A binder for the phosphatase domain of this Enterobacterales polynucleotide kinase (PNKP) protein must cover a chemically mixed surface, where aromatic and aliphatic side chains lie beside polar and charged ones. Burying the nonpolar groups is generally favorable, but a polar group stripped of water needs a new partner. All structures and binding outcomes described here are computed predictions, and none comes from an assay.

Target sequence: MDVIIFDLDGVICDNSHRSHLVPPREVQHINESWHAFVSECVNDKAIGAGVEFYKAMNKAHYTVILTSRQENFRESTVKWLSDNVGLEVPSTELFMRPHDVSCPPSQYKADVVRKILAGGHNILFAVDDDPSVCAALNALGVHTFTPSTICASLSNS

Starting minibinder, 67 residues: SLSEEDRQIVLEAFRNAMDHIIETYKENGKDPEAEKSAKQLVKIVKKVLGEEEAEEFRKYMEKEMGQ

Predicted structure:
């Protein structure tokens, strides 16, 4: 099955308003330290170009969201997608970080992608704003695009 | 299949991606990663939009990259 992968933060939702809630570096490895930051996702703005591209791809291809947000934020994430962008994303199409996983996003997302590929699926491309994630996925043979190369022109020019 | 509105959204996104790849290619001289990415994008265009659109992207890529 052909699969398209979308990041959430920085691709579909704009989290810049909550950057002041990023925990101090010395505790960033502790998942609980992110609670305030992620909890404010209810106030995120949608990235219109990212939402439009996701919706277009999801109508024609099996499209999943792969986020580094911890699983305990699933309910608030699903609610935000429903309320703010009109997306009803099934639980099987929203991949979130397990409670006990503390590795960097690039390692986490590469591990998920390895499992998808091992299942015999083909990944058409992934959209992610993190250069380290893109590099890790490219190393697995997955083509990646950033929002600035795909979505920015959909919004302005 | 994609609606005409959705096709235009996707076409515009892929055109901007190709323009960015070509710009990177030209700014960095003979960047082989940019060339590889452009060829990969043509394949993606074929899978998503079809052969006619992919041929247009391939011709554009070849014109701008001197291929």
């Amino acid at each position: 099955m052909d699969v398209i992968i979308f990041d959430l933060d920085g691709v579909i939702c704009d989290n810049s308003h909550r950057s002041h809630l990023v925990p101090p570096r010395e505790v960033q490895h502790i998942n609980e330290s992110w609670h305030a930051f992620v909890s404010e996702c209810v106030n995120d703005k949608a990235i219109g170009a990212g939402v439009e591209f996701y919706k277009a791809m999801n109508k024609a291809h099996y499209t999943v969201i792969l986020t580094s947000r911890q699983e305990n934020f699933r309910e608030s994430t699903v609610k935000w997608l429903s309320d703010n962008v009109g997306l009803e994303v099934p639980s099987t199409e929203l991949f979130m970080r397990p409670h006990d996983v503390s590795c960097p996003p690039s390692q986490y997302k590469a591990d998920v992608v390895r499992k998808i590929l091992a299942g015999g699926h083909n990944i058409l491309f992934a959209v992610d704003d993190d250069p380290s994630v893109c590099a890790a996925l490219n190393a697995l043979g997955v083509h990646t695009f950033t929002p600035s190369t795909i979505c920015a022109s959909l919004s302005n020019s | 299949s994609l609606s005409e509105e959705d096709r235009q959204i996707v076409l515009e996104a892929f055109r901007n991606a190709m323009d960015h790849i070509i710009e990177t290619y030209k700014e960095n001289g003979k960047d082989p990663e940019a060339e590889k990415s452009a060829k990969q994008l043509v394949k993606i265009v074929k899978k998503v939009l079809g052969e006619e659109e992919a041929e247009e992207f391939r011709k554009y890529m070849e014109k701008e990259m001197g291929q």

The binder engages the target mainly through two helices, with interface positions from 6 to 20 on the first and from 40 to 48 on the second. Each trial makes substitutions in the template, meaning the best binder so far, and is compared with it.

## Trial 1: positions 6 and 14

With Asp6Asn and Phe14His, the predicted association seems to deteriorate sharply. In the template, binder Asp6 forms a salt bridge with target Lys59, and binder Phe14 rests against target Phe53. The variant cannot be placed reliably on the target. Removing the charge or making the ring polar could each be responsible.

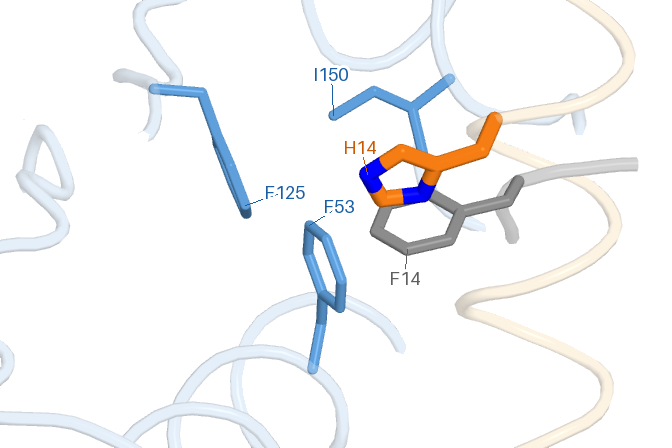
Phe14His is shown with the old side chain in gray, the new one in orange, and target Phe53, Phe125 and Ile150 in blue. Here and below, any dashes link polar atoms that lie close in one sampled model; the discussion ignores those that don't recur across predictions.

## Trial 2: positions 14 and 44

Consider Phe14Leu with Ile44Met, a pair that tends to worsen modelled binding greatly. Binder Phe14 originally meets target Phe53, while binder Ile44 lies against target Phe125, His143 and Phe145. No dependable complex emerges for the variant. Both replacements are hydrophobic, which suggests that shape also matters at one or both positions.

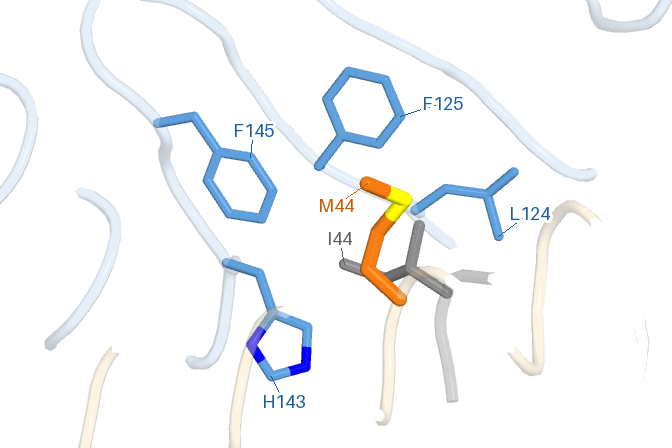
Ile44Met is shown with target Leu124, Phe125, His143 and Phe145.

## Trial 3: position 9

Against the template, Ile9Phe likely ties on predicted binding. On the first helix, isoleucine touches target Glu52, and the ring additionally reaches target Ala49 and Phe53. Binder Ala13 meanwhile loses contact with target Phe53, so gains and losses may cancel. The template keeps Ile9.

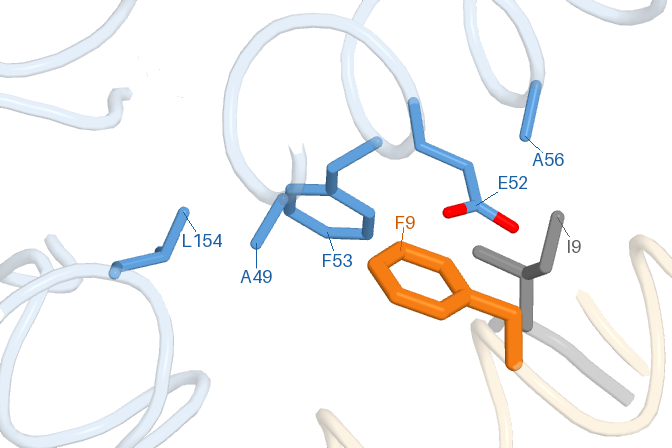
Ile9Phe is shown with target Ala49, Glu52 and Phe53.

## Trial 4: positions 14 and 40

The binder carrying Phe14Val and Gln40Asn is predicted to bind far less well than the template. Valine removes the ring that meets target Phe53, and asparagine shortens the side chain that hydrogen-bonds to target His143. Either may fall short of its partner, but the variant's placement is too uncertain to tell.

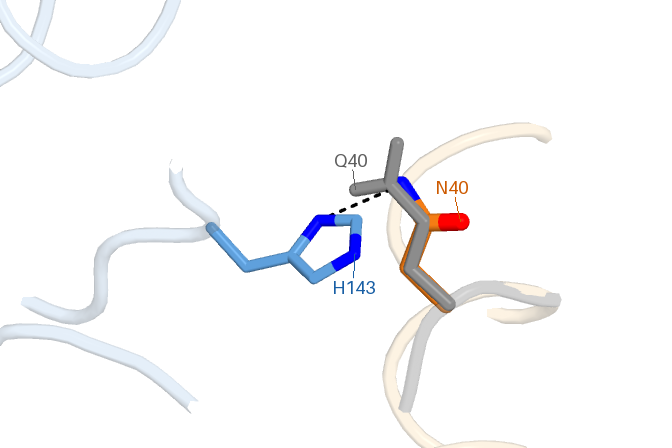
Gln40Asn is shown beside target His143.

## Trial 5: positions 17 and 44

With Ala17Pro and Ile44Gln, the computed association seems to weaken severely. Binder Ala17 originally touches target Phe145 and shares a backbone hydrogen bond with target Thr149. The variant has no credible bound arrangement. Proline may distort the first helix, and glutamine may be too polar for the target rings around binder position 44.

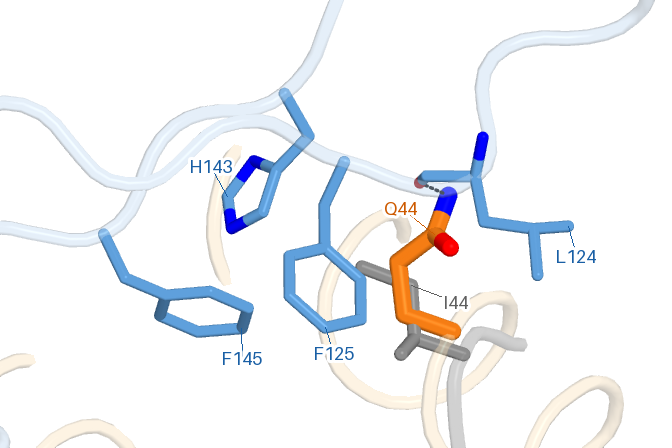
Ile44Gln is shown with target Leu124, Phe125, His143 and Phe145.

## Trial 6: positions 13 and 36

Consider Ala13Ile with Lys36Arg, which together tend to improve predicted binding. Binder residue 13 faces target Phe53 and Ile150 before and after, whereas binder residue 36, on the second helix, has no lasting target contact in either form. Fuller hydrophobic packing by isoleucine is a plausible cause, although neither substitution is tested alone. The gain comes despite lost contacts with target Thr149, and both substitutions enter the template.

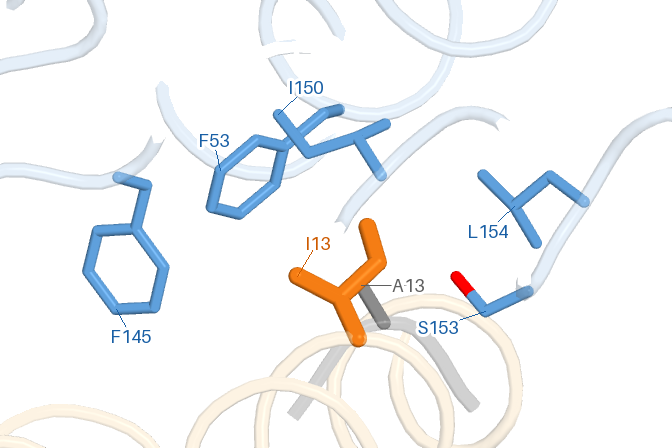
Ala13Ile is shown with target Phe53, Phe145 and Ile150.

## Trial 7: positions 13 and 44

Against the new template, Ile13Leu with Ile44Val likely loses heavily on modelled binding. Binder Leu13 still meets target Phe53 and Ile150, and binder Val44 still meets target Phe125 and His143. These unchanged partners do not explain the loss, though altered branching and reduced volume may loosen the fit.

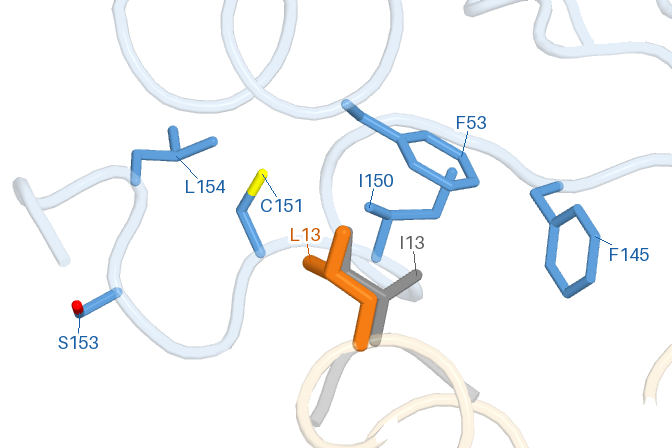
Ile13Leu is shown with target Phe53, Phe145 and Ile150.

## Trial 8: positions 2 and 21

The binder carrying Leu2Phe and Ile21Ser is expected to match the template in binding. In the binder's N-terminal loop, Phe2 retains contact with target Met57 and Ala60 but gives up Ala56. On the first helix, serine removes only a glancing contact with target His143. Both positions appear peripheral, and neither substitution is kept.

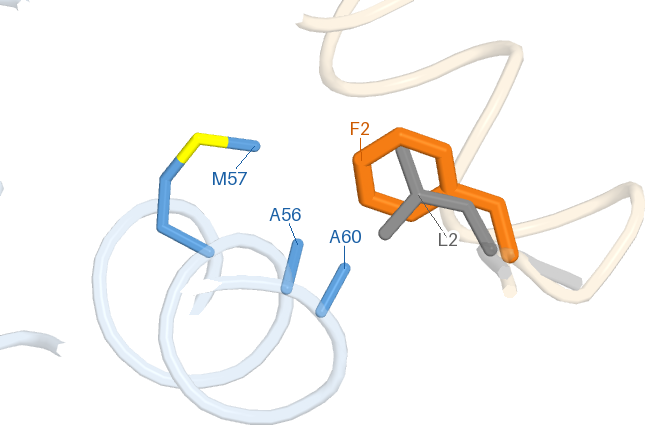
Leu2Phe is shown with target Ala56, Met57 and Ala60.

## Trial 9: positions 6 and 48

With Asp6Val and Val48Tyr, the predicted association seems to deteriorate greatly. Valine cannot maintain the salt bridge to target Lys59, and tyrosine puts a bulky, polar-tipped ring where a compact side chain meets target Met57. Lost charge pairing and crowding are both possible causes, as no reliable complex is available to distinguish them.

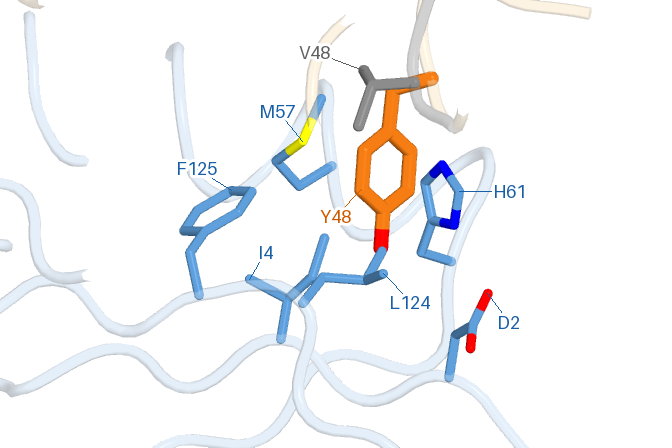
Val48Tyr is laid onto the template's pose, near target Met57, His61, Leu124 and Phe125.

## Trial 10: position 10

Consider Val10Trp, which tends to worsen computed binding drastically. Binder Val10, on the first helix, sits against target Met57, while the tryptophan variant finds no convincing position on the target. The likely inference is that the space occupied by valine cannot accommodate an indole ring.

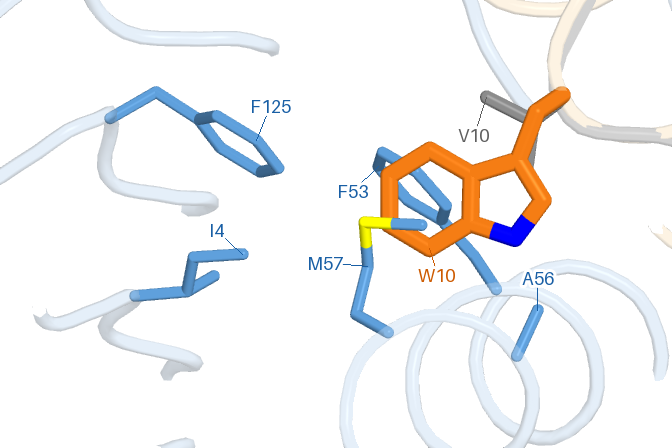
Val10Trp is laid onto the template's pose, near target Phe53, Ala56 and Met57.

## Trial 11: position 17

Against the template, Ala17Leu likely loses by a wide margin on predicted binding. Leucine keeps alanine's contact with target Phe145 and extends to target Thr149 and Ile150. However, binder Ile13, Phe14 and Ile44 separate from target Ile150, Phe145 and His143, respectively. The branched nonpolar side chain may gain its contacts at its neighbors' expense.

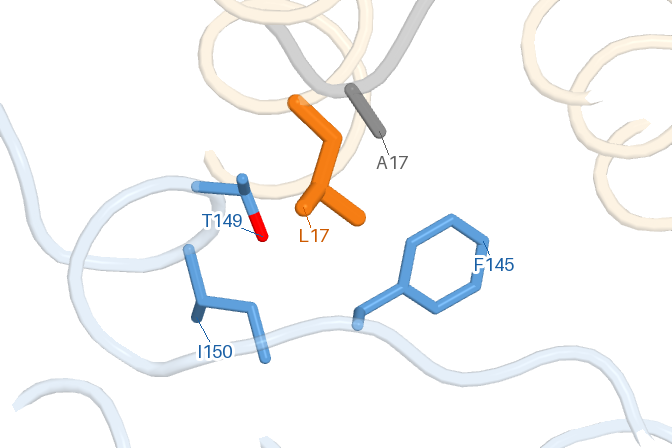
Ala17Leu is shown with target Phe145, Thr149 and Ile150.

## Trial 12: positions 12 and 47

The binder carrying Glu12Gln and Lys47Leu underperforms the template in modelled binding. Binder residue 12 no longer rests steadily on target Ser153. Binder residue 47 loses its salt bridge to target Asp2 and now only grazes target Leu124. The missing ion pair is a reasonable explanation, but the substitutions are not separated here.

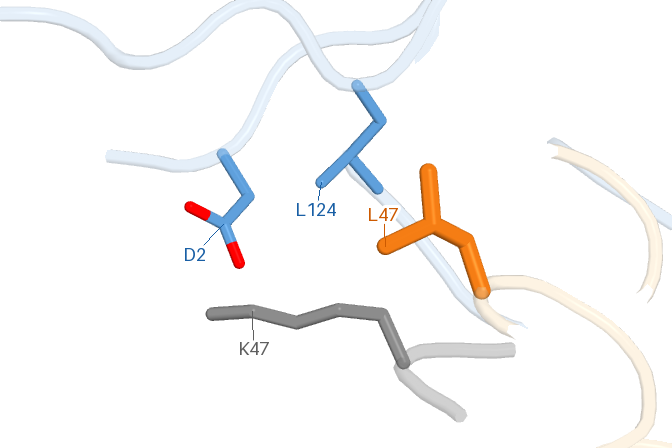
Lys47Leu is shown with target Asp2 and Leu124.

## Trial 13: position 48

With Val48Phe, the computed association seems to weaken. Valine touches target Met57, and the ring also reaches target Ile4, His61, Leu124 and Phe125. In exchange, binder Val10 loses target Met57, and binder Leu2 loses target Ala56 and Ala60. Bulk on the second helix may therefore pry the binder's N-terminal end from the surface.

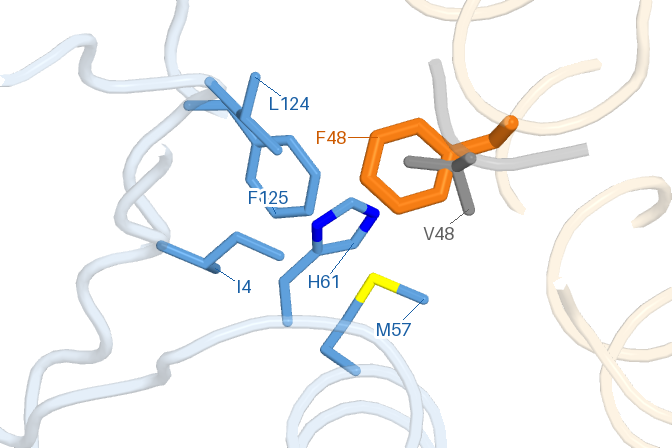
Val48Phe is shown with target Ile4, Met57, His61, Leu124 and Phe125.

## Trial 14: positions 6 and 13

Consider Asp6Pro with Ile13Val, a combination that tends to worsen predicted binding. Binder Pro6 stays against target Ala56 but cannot pair with target Lys59. Binder Val13 keeps target Phe53 but no longer reaches target Ile150. Either loss could contribute, as could the backbone constraint that proline imposes.

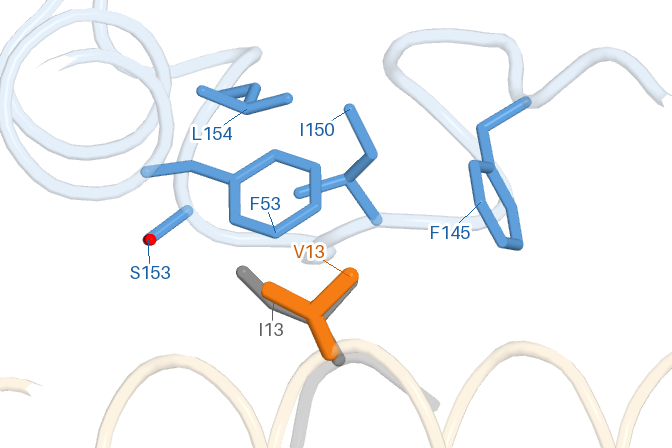
Ile13Val is shown with target Phe53, Phe145 and Ile150.

## Trial 15: position 12

Against the template, Glu12Tyr likely ties on computed binding. Both side chains lie against target Ser153, and the other contacts are unchanged. A negative charge thus appears unnecessary at this first-helix position. The template retains Glu12.

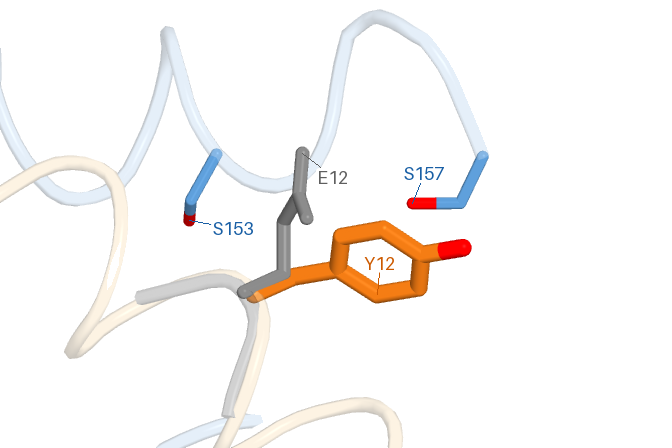
Glu12Tyr is shown with target Ser153 and Ser157.

## Trial 16: position 14

The binder carrying Phe14Trp is predicted to fall far below the template in binding. The indole keeps target Phe53 and Phe145 and adds Phe125, but the binder shifts. Hydrogen bonds form to target Asn138 and His143, while contact with target Ala56 and the salt bridge to target Asp2 disappear. Together with the earlier paired substitutions to histidine, leucine and valine, this suggests a site closely matched to phenylalanine.

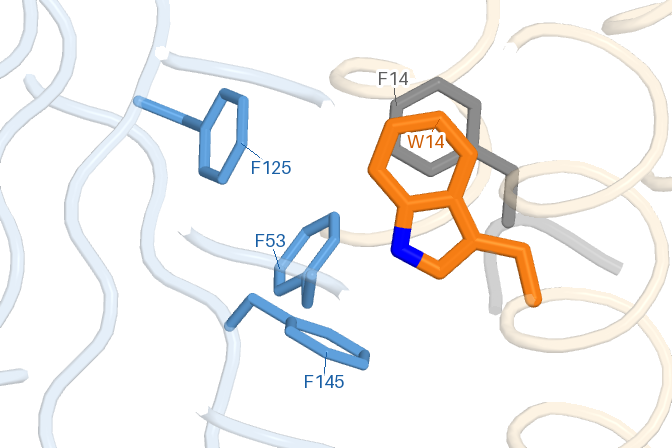
Phe14Trp is shown with target Phe53, Phe125 and Phe145.

## Trial 17: position 44

With Ile44Val alone, the modelled association seems to deteriorate. Target Phe125 and His143 remain its partners, so the contacts offer no direct explanation, although the smaller side chain may pack less snugly. The decline is milder than in trial 7, implying that Ile13Leu adds a penalty there.

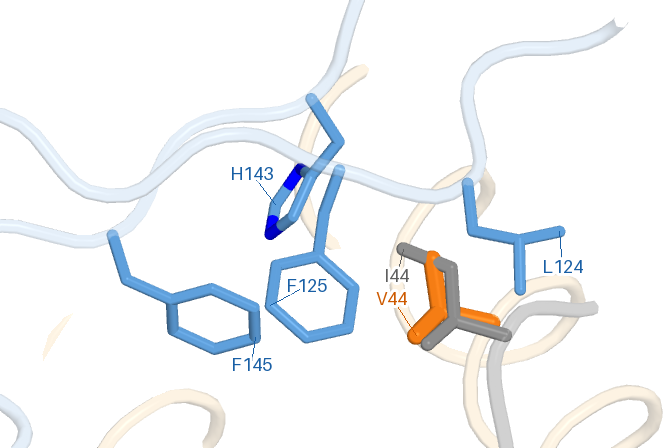
Ile44Val is shown with target Leu124, Phe125, His143 and Phe145.

## Trial 18: position 6

Consider Asp6Glu, which tends to leave predicted binding unchanged. The longer acid gives up target Ala56 but lies along target Lys59 and preserves that salt bridge. Binder Lys47 also gains a backbone-mediated hydrogen bond with target His61. Charge may matter more than length at position 6, and the template keeps aspartate.

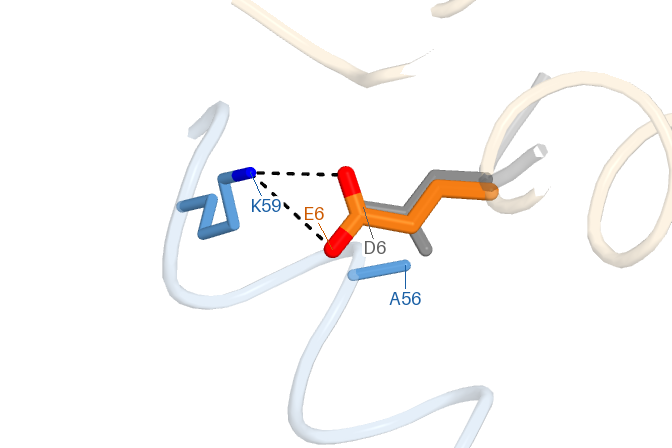
Asp6Glu is shown with target Ala56 and Lys59.

## Trial 19: position 17

Against the template, Ala17Gln likely wins on predicted binding. Glutamine preserves contact with target Phe145 and adds hydrogen bonds to target His143, Thr149 and the backbone of Thr144. Binder Gln40 also regains its hydrogen bond to target His143, although binder Leu2 and Leu41 lose target Ala56 and Phe145, respectively. The contrast with leucine suggests that added size helps here when it satisfies nearby polar groups. The substitution is kept.

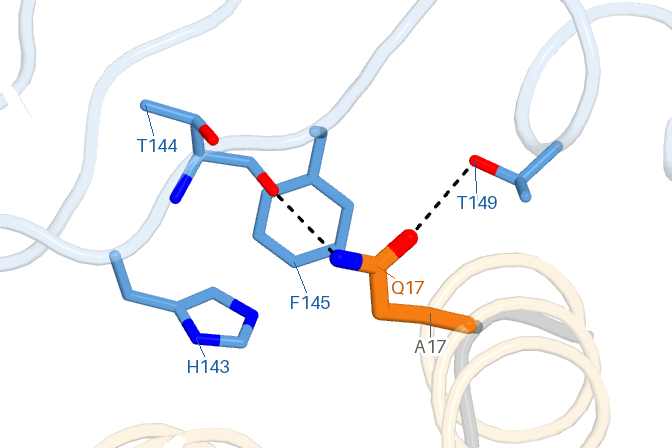
Ala17Gln is shown with target His143, Thr144, Phe145 and Thr149.

## The resulting design

The best design overall carries Ala13Ile, Ala17Gln and Lys36Arg. It is predicted to bind far better than the starting binder, and its interface is modelled with confidence.

Final sequence: SLSEEDRQIVLEIFRNQMDHIIETYKENGKDPEAERSAKQLVKIVKKVLGEEEAEEFRKYMEKEMGQ

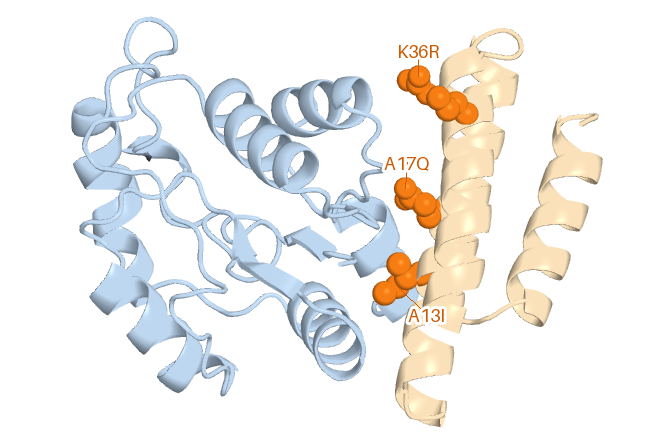
The whole final complex is shown with the target in pale blue, the binder in pale orange, and the side chains that differ from the start as orange spheres.

The predictions favor a closely fitted hydrophobic center. Binder Ile13 and Phe14 cover target Phe53 and Phe145, with the isoleucine also reaching target Ile150, while binder Ile44 lies against target Leu124, Phe125 and His143. Compact valines at binder positions 10 and 48 suit the surface around target Met57.

Around this center, the predictions favor polar side chains with specific partners. Binder Gln17 bonds to target His143, Thr144 and Thr149, and binder Ser37 and Gln40 join it at the histidine. An acid at binder position 6 pairs with target Lys59, and lysine at binder position 47 pairs with target Asp2, although these charges are only ever removed alongside another substitution. Binder positions 2, 9, 12 and 21 appear more tolerant.

The changes to avoid are large aromatics at binder positions 10 and 48, tryptophan at 14, leucine at 17 and valine at 44. Paired substitutions also argue, less directly, against leucine or valine at 13, smaller or polar residues at 14, methionine or glutamine at 44, and proline in the first helix. A side chain that reaches more of the target can still lower predicted binding, so each new contact should be weighed against those its neighbors lose.